# Fitting a nanobody to a PemK/MazF toxin

A binder at this site has to cover exposed hydrophobic side chains without leaving the charged groups around them stranded from water or a partner. The target is a PemK/MazF family toxin from a type II toxin-antitoxin system of Spirochaetota, and the binder is a nanobody. All structures and binding effects described here are computed, and none has been measured.

Target sequence: MIEQGQIYWLKEPLEVEKANSIKHPQVVIQHTAINESRIDTVVVCGISTNMARAFDVGNVLLTIGEAGLEKESFVAVGQVSVINKSQFGTMIGKLENFRVQEILDGIMFRARRLKE

Starting nanobody: QVQLQESGGGLVQAGGSLRLSCAASGSIFSILAMGWYRQAPGKEREFVAGIMSGGNTGYADSVKGRFTISRDNAKNTVYLQMNSLKPEDTAVYYCAVIGSRSRGGRPPNSGGSRYWGQGTQVTVSS

This is the structural model for those sequences.
Amino acid sequence: MIEQGQIYWLKEPLEVEKANSIKHPQVVIQHTAINESRIDTVVVCGISTNMARAFDVGNVLLTIGEAGLEKESFVAVGQVSVINKSQFGTMIGKLENFRVQEILDGIMFRARRLKE
Amino acid sequence: QVQLQESGGGLVQAGGSLRLSCAASGSIFSILAMGWYRQAPGKEREFVAGIMSGGNTGYADSVKGRFTISRDNAKNTVYLQMNSLKPEDTAVYYCAVIGSRSRGGRPPNSGGSRYWGQGTQVTVSS
Repeated sequence: MIEQGQIYWLKEPLEVEKANSIKHPQVVIQHTAINESRIDTVVVCGISTNMARAFDVGNVLLTIGEAGLEKESFVAVGQVSVINKSQFGTMIGKLENFRVQEILDGIMFRARRLKE
Repeated sequence: QVQLQESGGGLVQAGGSLRLSCAASGSIFSILAMGWYRQAPGKEREFVAGIMSGGNTGYADSVKGRFTISRDNAKNTVYLQMNSLKPEDTAVYYCAVIGSRSRGGRPPNSGGSRYWGQGTQVTVSS
């Protein structure tokens, strides 16, 4: 069962990156109740190790070992995607709920800046 | 609460160097990163360099190769060595500490999750 806060590798890379970015884990941000429905898609947010972008507005910094991540990473709140449930590969782990709330807050904060 | 003390700013000729430092003190529970941002007149504050608690660093493209961030973990102090300075580097430089204070709570106030220093002026003359 796919739950909010779970982190997965995808079976195939997302097509959004020109620079071959094939090892971007994705964190589920969609509410678990929606994931349990018959809807085939899930909203996810990318996780990256590109530290030049880690400090962008709204991004959420993660520590080594958090939720099973082996490298220092961050959640890139500007990289929200809708993917099919069949695209999920290996589960890495799960973030605690308050970290997911930080991600949702970061997404909202970034969205406000886009209106300017 | 966190207090940030910045130093090292000033006036320098193009091609010169400056070293900024920032010491963090106070109630610091979970420091995830420390770093530097800058704001030039009429522009938005932009990221310059950061260092994660595990030691990984990140740089803005405009400063990569010229600026080096480092830290002294024992003192919660971050340094920014700025070499080959250009007039475009003229700005107020702000130290930042990024932390996660508590479970179930929000990150500390200051542009979402960051504590900011007062800023130090760096002026690069041509």

Numbering runs sequentially along each chain, without an antibody numbering scheme. Replacements are always in the binder, and each mutant is compared with the baseline, the best design so far.

At the outset, binder A33, F47 and I98 gather around target F55, in a loop. Binder L32, M52 and I98 cover target L61, on a strand, while binder G54 and N56 hydrogen-bond to target E72.

## The loops around target L61 and E72

Q: Binder S53 in CDR2 grazes target T63 and E72, while G105 in CDR3 has no steady partner. What does S53->Y/G105->P do?

A: Predicted affinity holds level. The pose shifts and binder R101 meets target T63, but the tyrosine only brushes target E72 and the proline finds no partner.

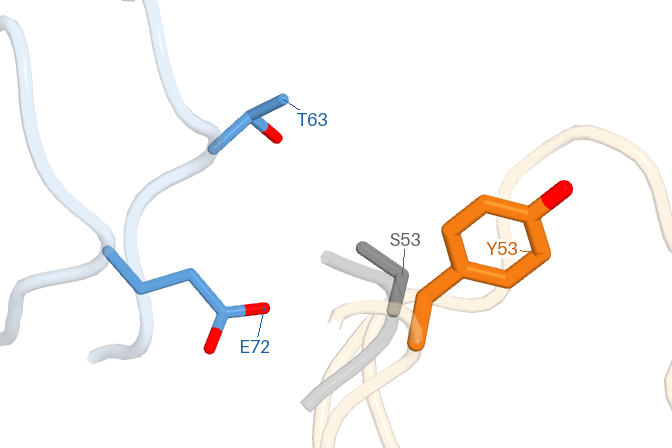
S53->Y near target T63 and E72, with the old side chain gray, the new one orange and target residues blue. The close-ups each come from a single predicted structure, whose polar contacts are dashed; the description keeps to bonds found in a majority of the models.

Q: Binder L32 in CDR1 rests on target L61, and the backbone of G54 in CDR2 bonds to target E72. How does L32->D/G54->L fare?

A: It is predicted to weaken binding. Both contacts go, leaving the aspartate skimming target T63 and the leucine skimming target E72, although binder R101 reaches target T63. A charge is a poor partner for leucine, and bulk at 54 may displace the backbone, so either replacement could be responsible.

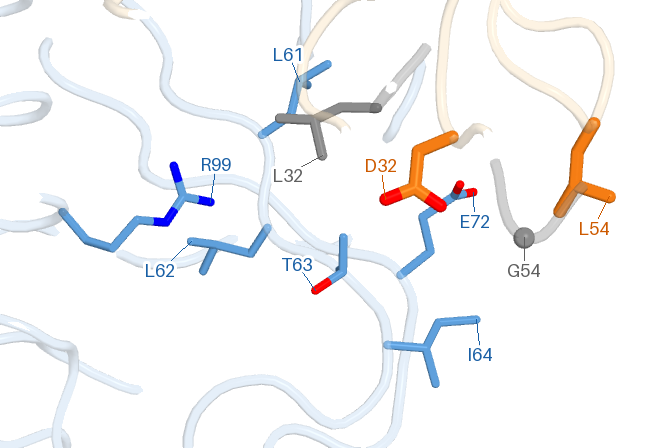
L32->D/G54->L among target L61, T63, I64 and E72.

Q: What about G54->I/Y59->I, replacing that same glycine and a CDR2 tyrosine that lightly touches target A52?

A: The mutant scores far below the baseline, and no reliable pose emerges. A branched side chain may crowd the approach to target E72, though the lost tyrosine could also matter.

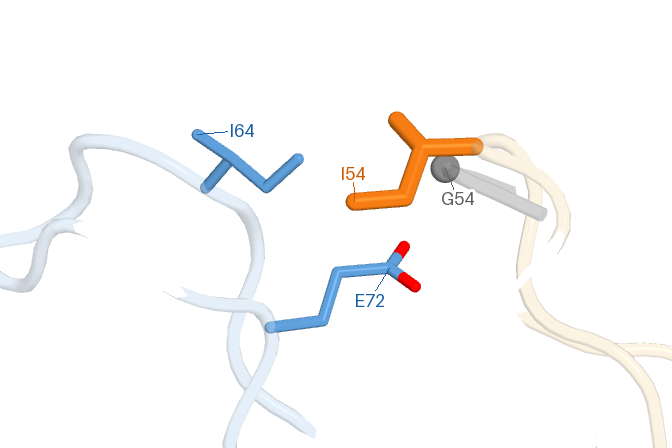
G54->I laid onto the earlier design's pose, beside target I64 and E72.

Q: In CDR3, binder I98 lies against target F55 and L61, whereas G104 makes no lasting contact. What follows from I98->T/G104->H?

A: Predicted affinity falls. The threonine keeps target L61 but loses F55, and the histidine finds nothing to hold. A smaller, more polar residue probably covers the aromatic ring less well.

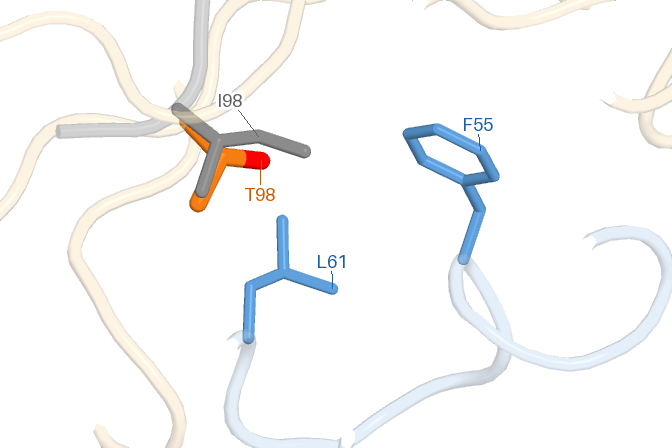
I98->T next to target F55 and L61.

Q: How does Y59->F/G105->A compare, given binder Y59's faint contact with target A52 and the uninvolved G105?

A: The two designs score about the same. Neither new residue engages the target. Binder R101 reaches target T63 and binder R106 forms a salt bridge with target D105, without a net predicted gain.

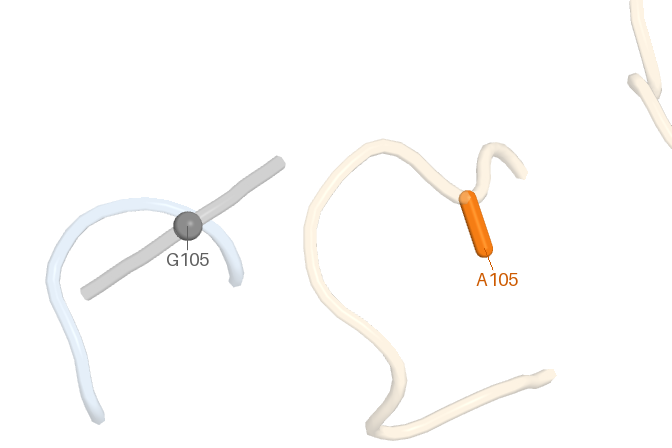
G105->A with the old binder laid onto the new pose, and no target residue close enough to be drawn.

## Binder position 56 and the CDR1 edge

Q: Binder N56 in CDR2 leans on target M51 and bonds to target E72 through both backbone and side chain; G112 in CDR3 has no steady contact. What does N56->S/G112->F bring?

A: It is predicted to bind more tightly and becomes the baseline, so both replacements carry forward. Serine's small hydroxyl suits a carboxylate, and it keeps all the asparagine's contacts. The phenylalanine has no steady partner. The pose shifts, and binder L32 leaves target L61 for T63. These contacts do not explain the gain or show which replacement supplies it.

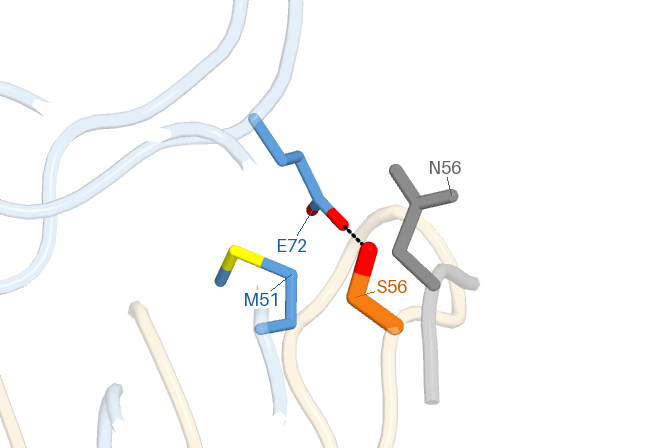
N56->S with target M51 and E72.

Q: Binder L32 now sits against target T63, and G105 grazes target E102. What happens with L32->F/G105->I?

A: Predicted binding is essentially unchanged. Neither new residue holds a contact, which suggests that the old ones contribute little.

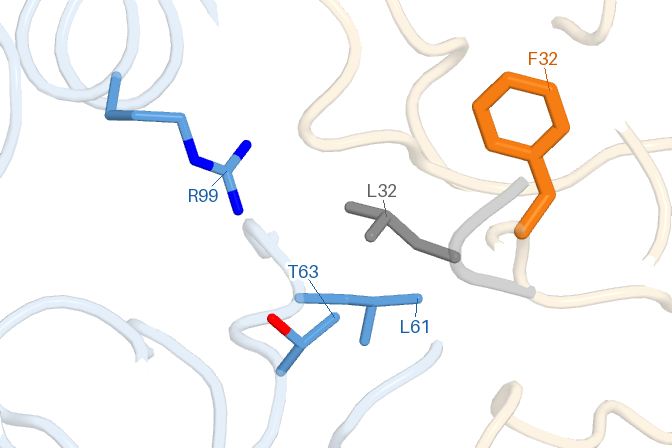
L32->F near target L61, T63 and R99.

Q: L32->V/R106->K alters the residue on target T63 and the CDR3 arginine paired with target D105. How does it score?

A: It ties with the baseline. Valine keeps the contact, while lysine loses the salt bridge despite its positive charge. That bridge appears dispensable.

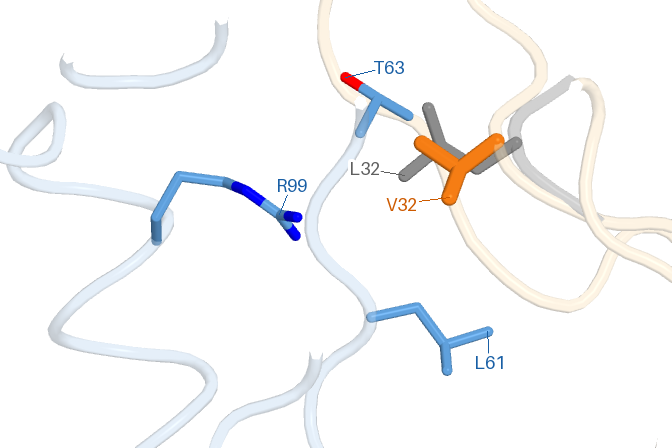
L32->V near target L61, T63 and R99.

Q: Binder M52 in CDR2 nestles among target M51, L61 and E72, and R101 in CDR3 brushes target T63 and F98. What is the effect of M52->R/R101->Q?

A: The predicted loss is large, with no trustworthy placement of the binder. Arginine might seem a match for target E72, but it probably brings charge into a mostly hydrophobic space. The glutamine's share is unknown.

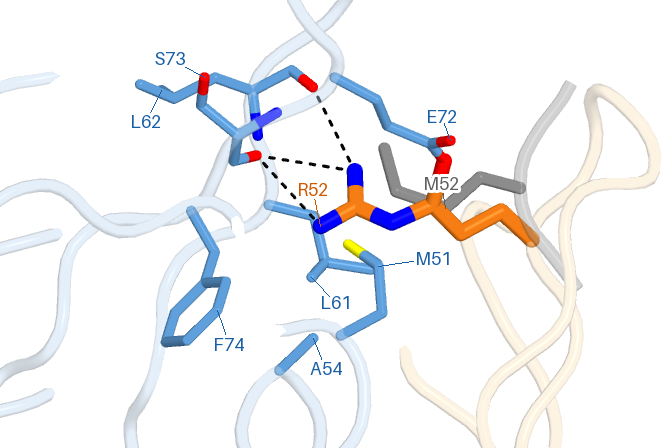
M52->R among target M51, L61, E72 and F74.

Q: And L32->M/T57->V, where binder L32 meets target T63 and T57 in CDR2 skims target M51 and F55?

A: Predicted affinity stays put. In a shifted pose, methionine loses its partner and valine keeps the same light contacts. Position 32 seems indifferent among the hydrophobic residues tried.

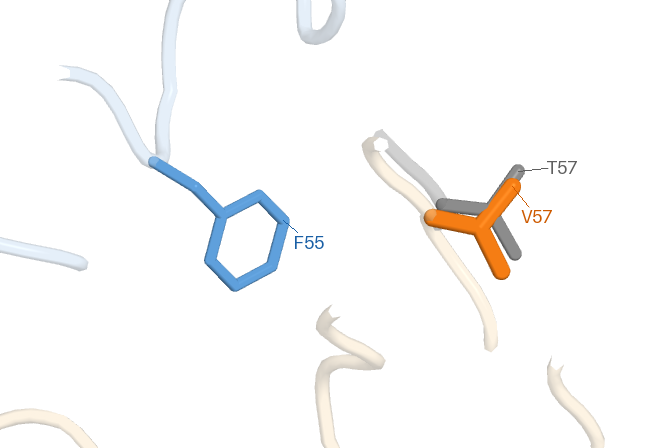
T57->V beside target F55.

## Target F55 and the outer part of CDR3

Q: Binder A33 in CDR1 touches target F55, while F112 has no steady partner. Where does A33->G/F112->W land?

A: It scores level with the baseline. The pose moves: tryptophan lies against target G58 and F109, binder L32 regains target L61, and binder M52 reaches target F55. Glycine only grazes target F55 and L61, so the added contacts may just offset the missing methyl group.

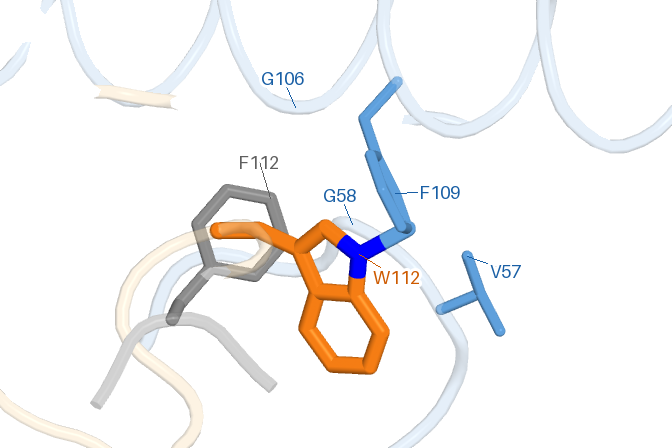
F112->W near target V57, G58, G106 and F109.

Q: Neither binder N109 nor S113 in CDR3 holds a target contact. What does N109->S/S113->N change?

A: There is no clear predicted gain or loss. The pose shifts, but both positions stay unengaged, as might be expected of polar residues facing water.

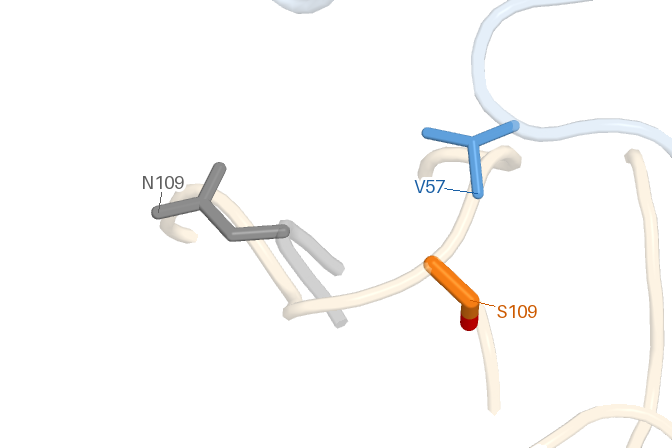
N109->S near target V57, with the old binder laid onto the new pose.

## CDR2 against target M51 and E72

Q: What comes of G54->E/F112->M, replacing the glycine bonded to target E72 and the unpartnered phenylalanine?

A: Predicted affinity drops steeply, and the pose becomes uncertain. Glutamate would add bulk and a like charge beside target E72, a plausible cause, though the methionine is not tested alone.

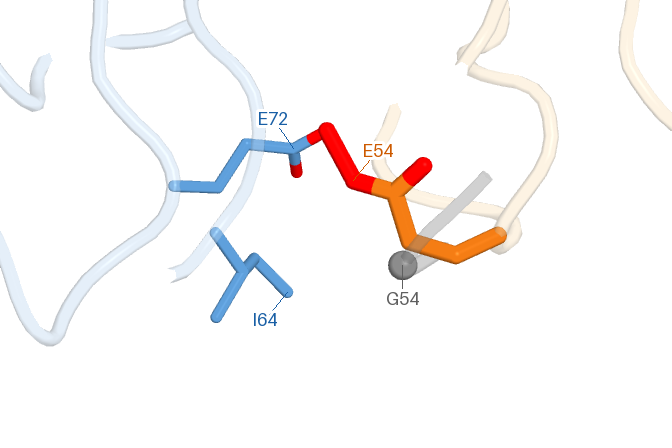
G54->E beside target I64 and E72.

Q: Binder G50 in CDR2 lies just within reach of target F55, and S56 contacts target M51 and E72. How does G50->W/S56->N do?

A: It is predicted to bind much more weakly, with no dependable pose. Asparagine fits at 56 in the starting design, so suspicion falls mainly on tryptophan, which may have no room beside target F55.

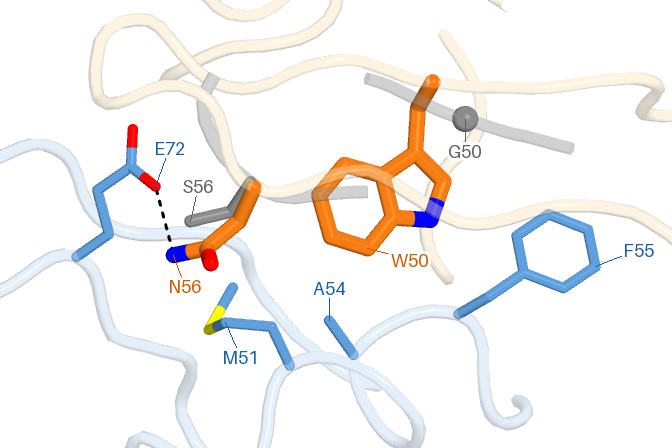
G50->W/S56->N among target M51, A54, F55 and E72.

Q: Binder S53 brushes target E72, and S56 bonds to it while touching target M51. What about S53->H/S56->W?

A: This mutant scores far below the baseline. Tryptophan keeps target M51 but loses the hydrogen bonds to E72, and histidine makes no steady contact. Binder E44 gains a salt bridge with target R113 and binder M52 reaches target F55, evidently without compensating. The lost hydrogen bonds are the likeliest cause.

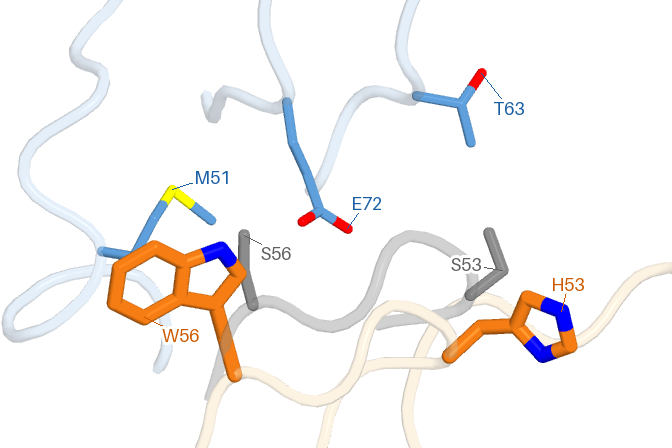
S53->H/S56->W near target M51, T63 and E72.

Q: G54->A/R106->K replaces the binder residues bonded to target E72 and D105, respectively. What is the result?

A: Predicted binding is about the same. Alanine preserves the backbone bond and fits against target I64 and E72, while lysine again drops the salt bridge. Position 54 apparently has room for a methyl group, whereas every larger residue tried there accompanies a predicted loss.

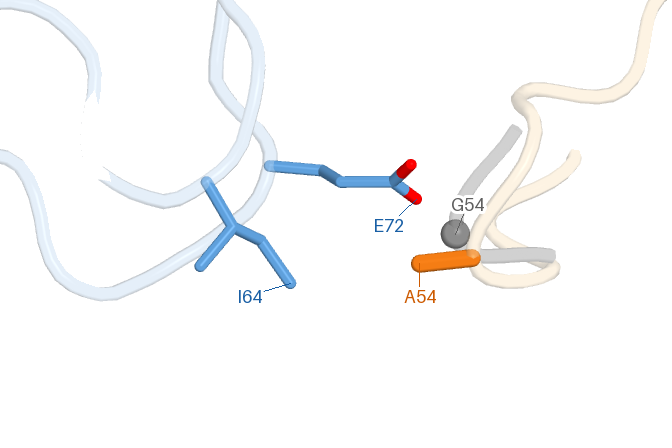
G54->A beside target I64 and E72.

## The base of CDR3

Q: Binder G99 and S100 have no lasting contact with the target. What does G99->L/S100->D do?

A: It is predicted to strengthen binding and becomes the baseline. Leucine settles against target L61, while aspartate has no steady partner. As the pose shifts, the backbone of binder G105 bonds to target E102 and binder M52 leaves target M51. Added hydrophobic cover is a reasonable explanation, but neither replacement is tested alone.

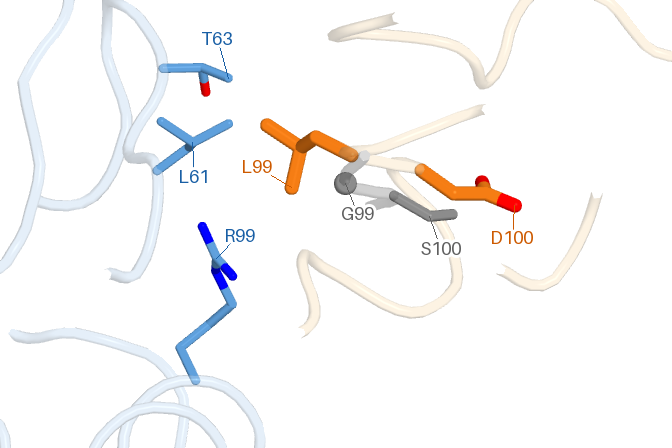
G99->L/S100->D near target L61, T63 and R99.

## What this target asks of a binder

The best design overall carries N56->S/G99->L/S100->D/G112->F. It scores far above the start, and its modelled interface is moderately confident.

Final nanobody: QVQLQESGGGLVQAGGSLRLSCAASGSIFSILAMGWYRQAPGKEREFVAGIMSGGSTGYADSVKGRFTISRDNAKNTVYLQMNSLKPEDTAVYYCAVILDRSRGGRPPNSGFSRYWGQGTQVTVSS

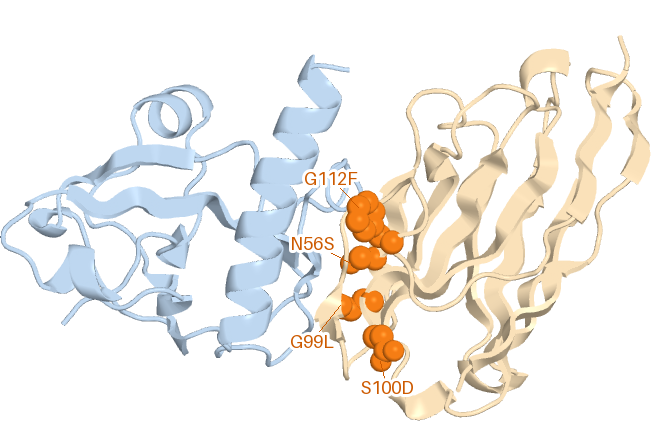
The final complex, with the target pale blue, the binder pale orange and side chains that differ from the start as orange spheres.

The predictions favor hydrophobic cover for target F55 and L61, supplied by binder F47 and I98 on the first and binder M52 and L99 on the second. At target E72, they favor hydrogen bonds from a compact CDR2, with glycine or alanine at binder 54 and a small polar donor such as serine at binder 56.

Around this core, binder E44, D61 and R106 pair with target R113, R53 and D105, respectively, although the last bridge seems optional. Binder position 32 accepts several hydrophobic residues. Because the replacements come in pairs, the cautions are inferences: avoid bulk at binder 50, 54 and 56, charge at 32, 52 and 54, and a smaller polar residue at 98.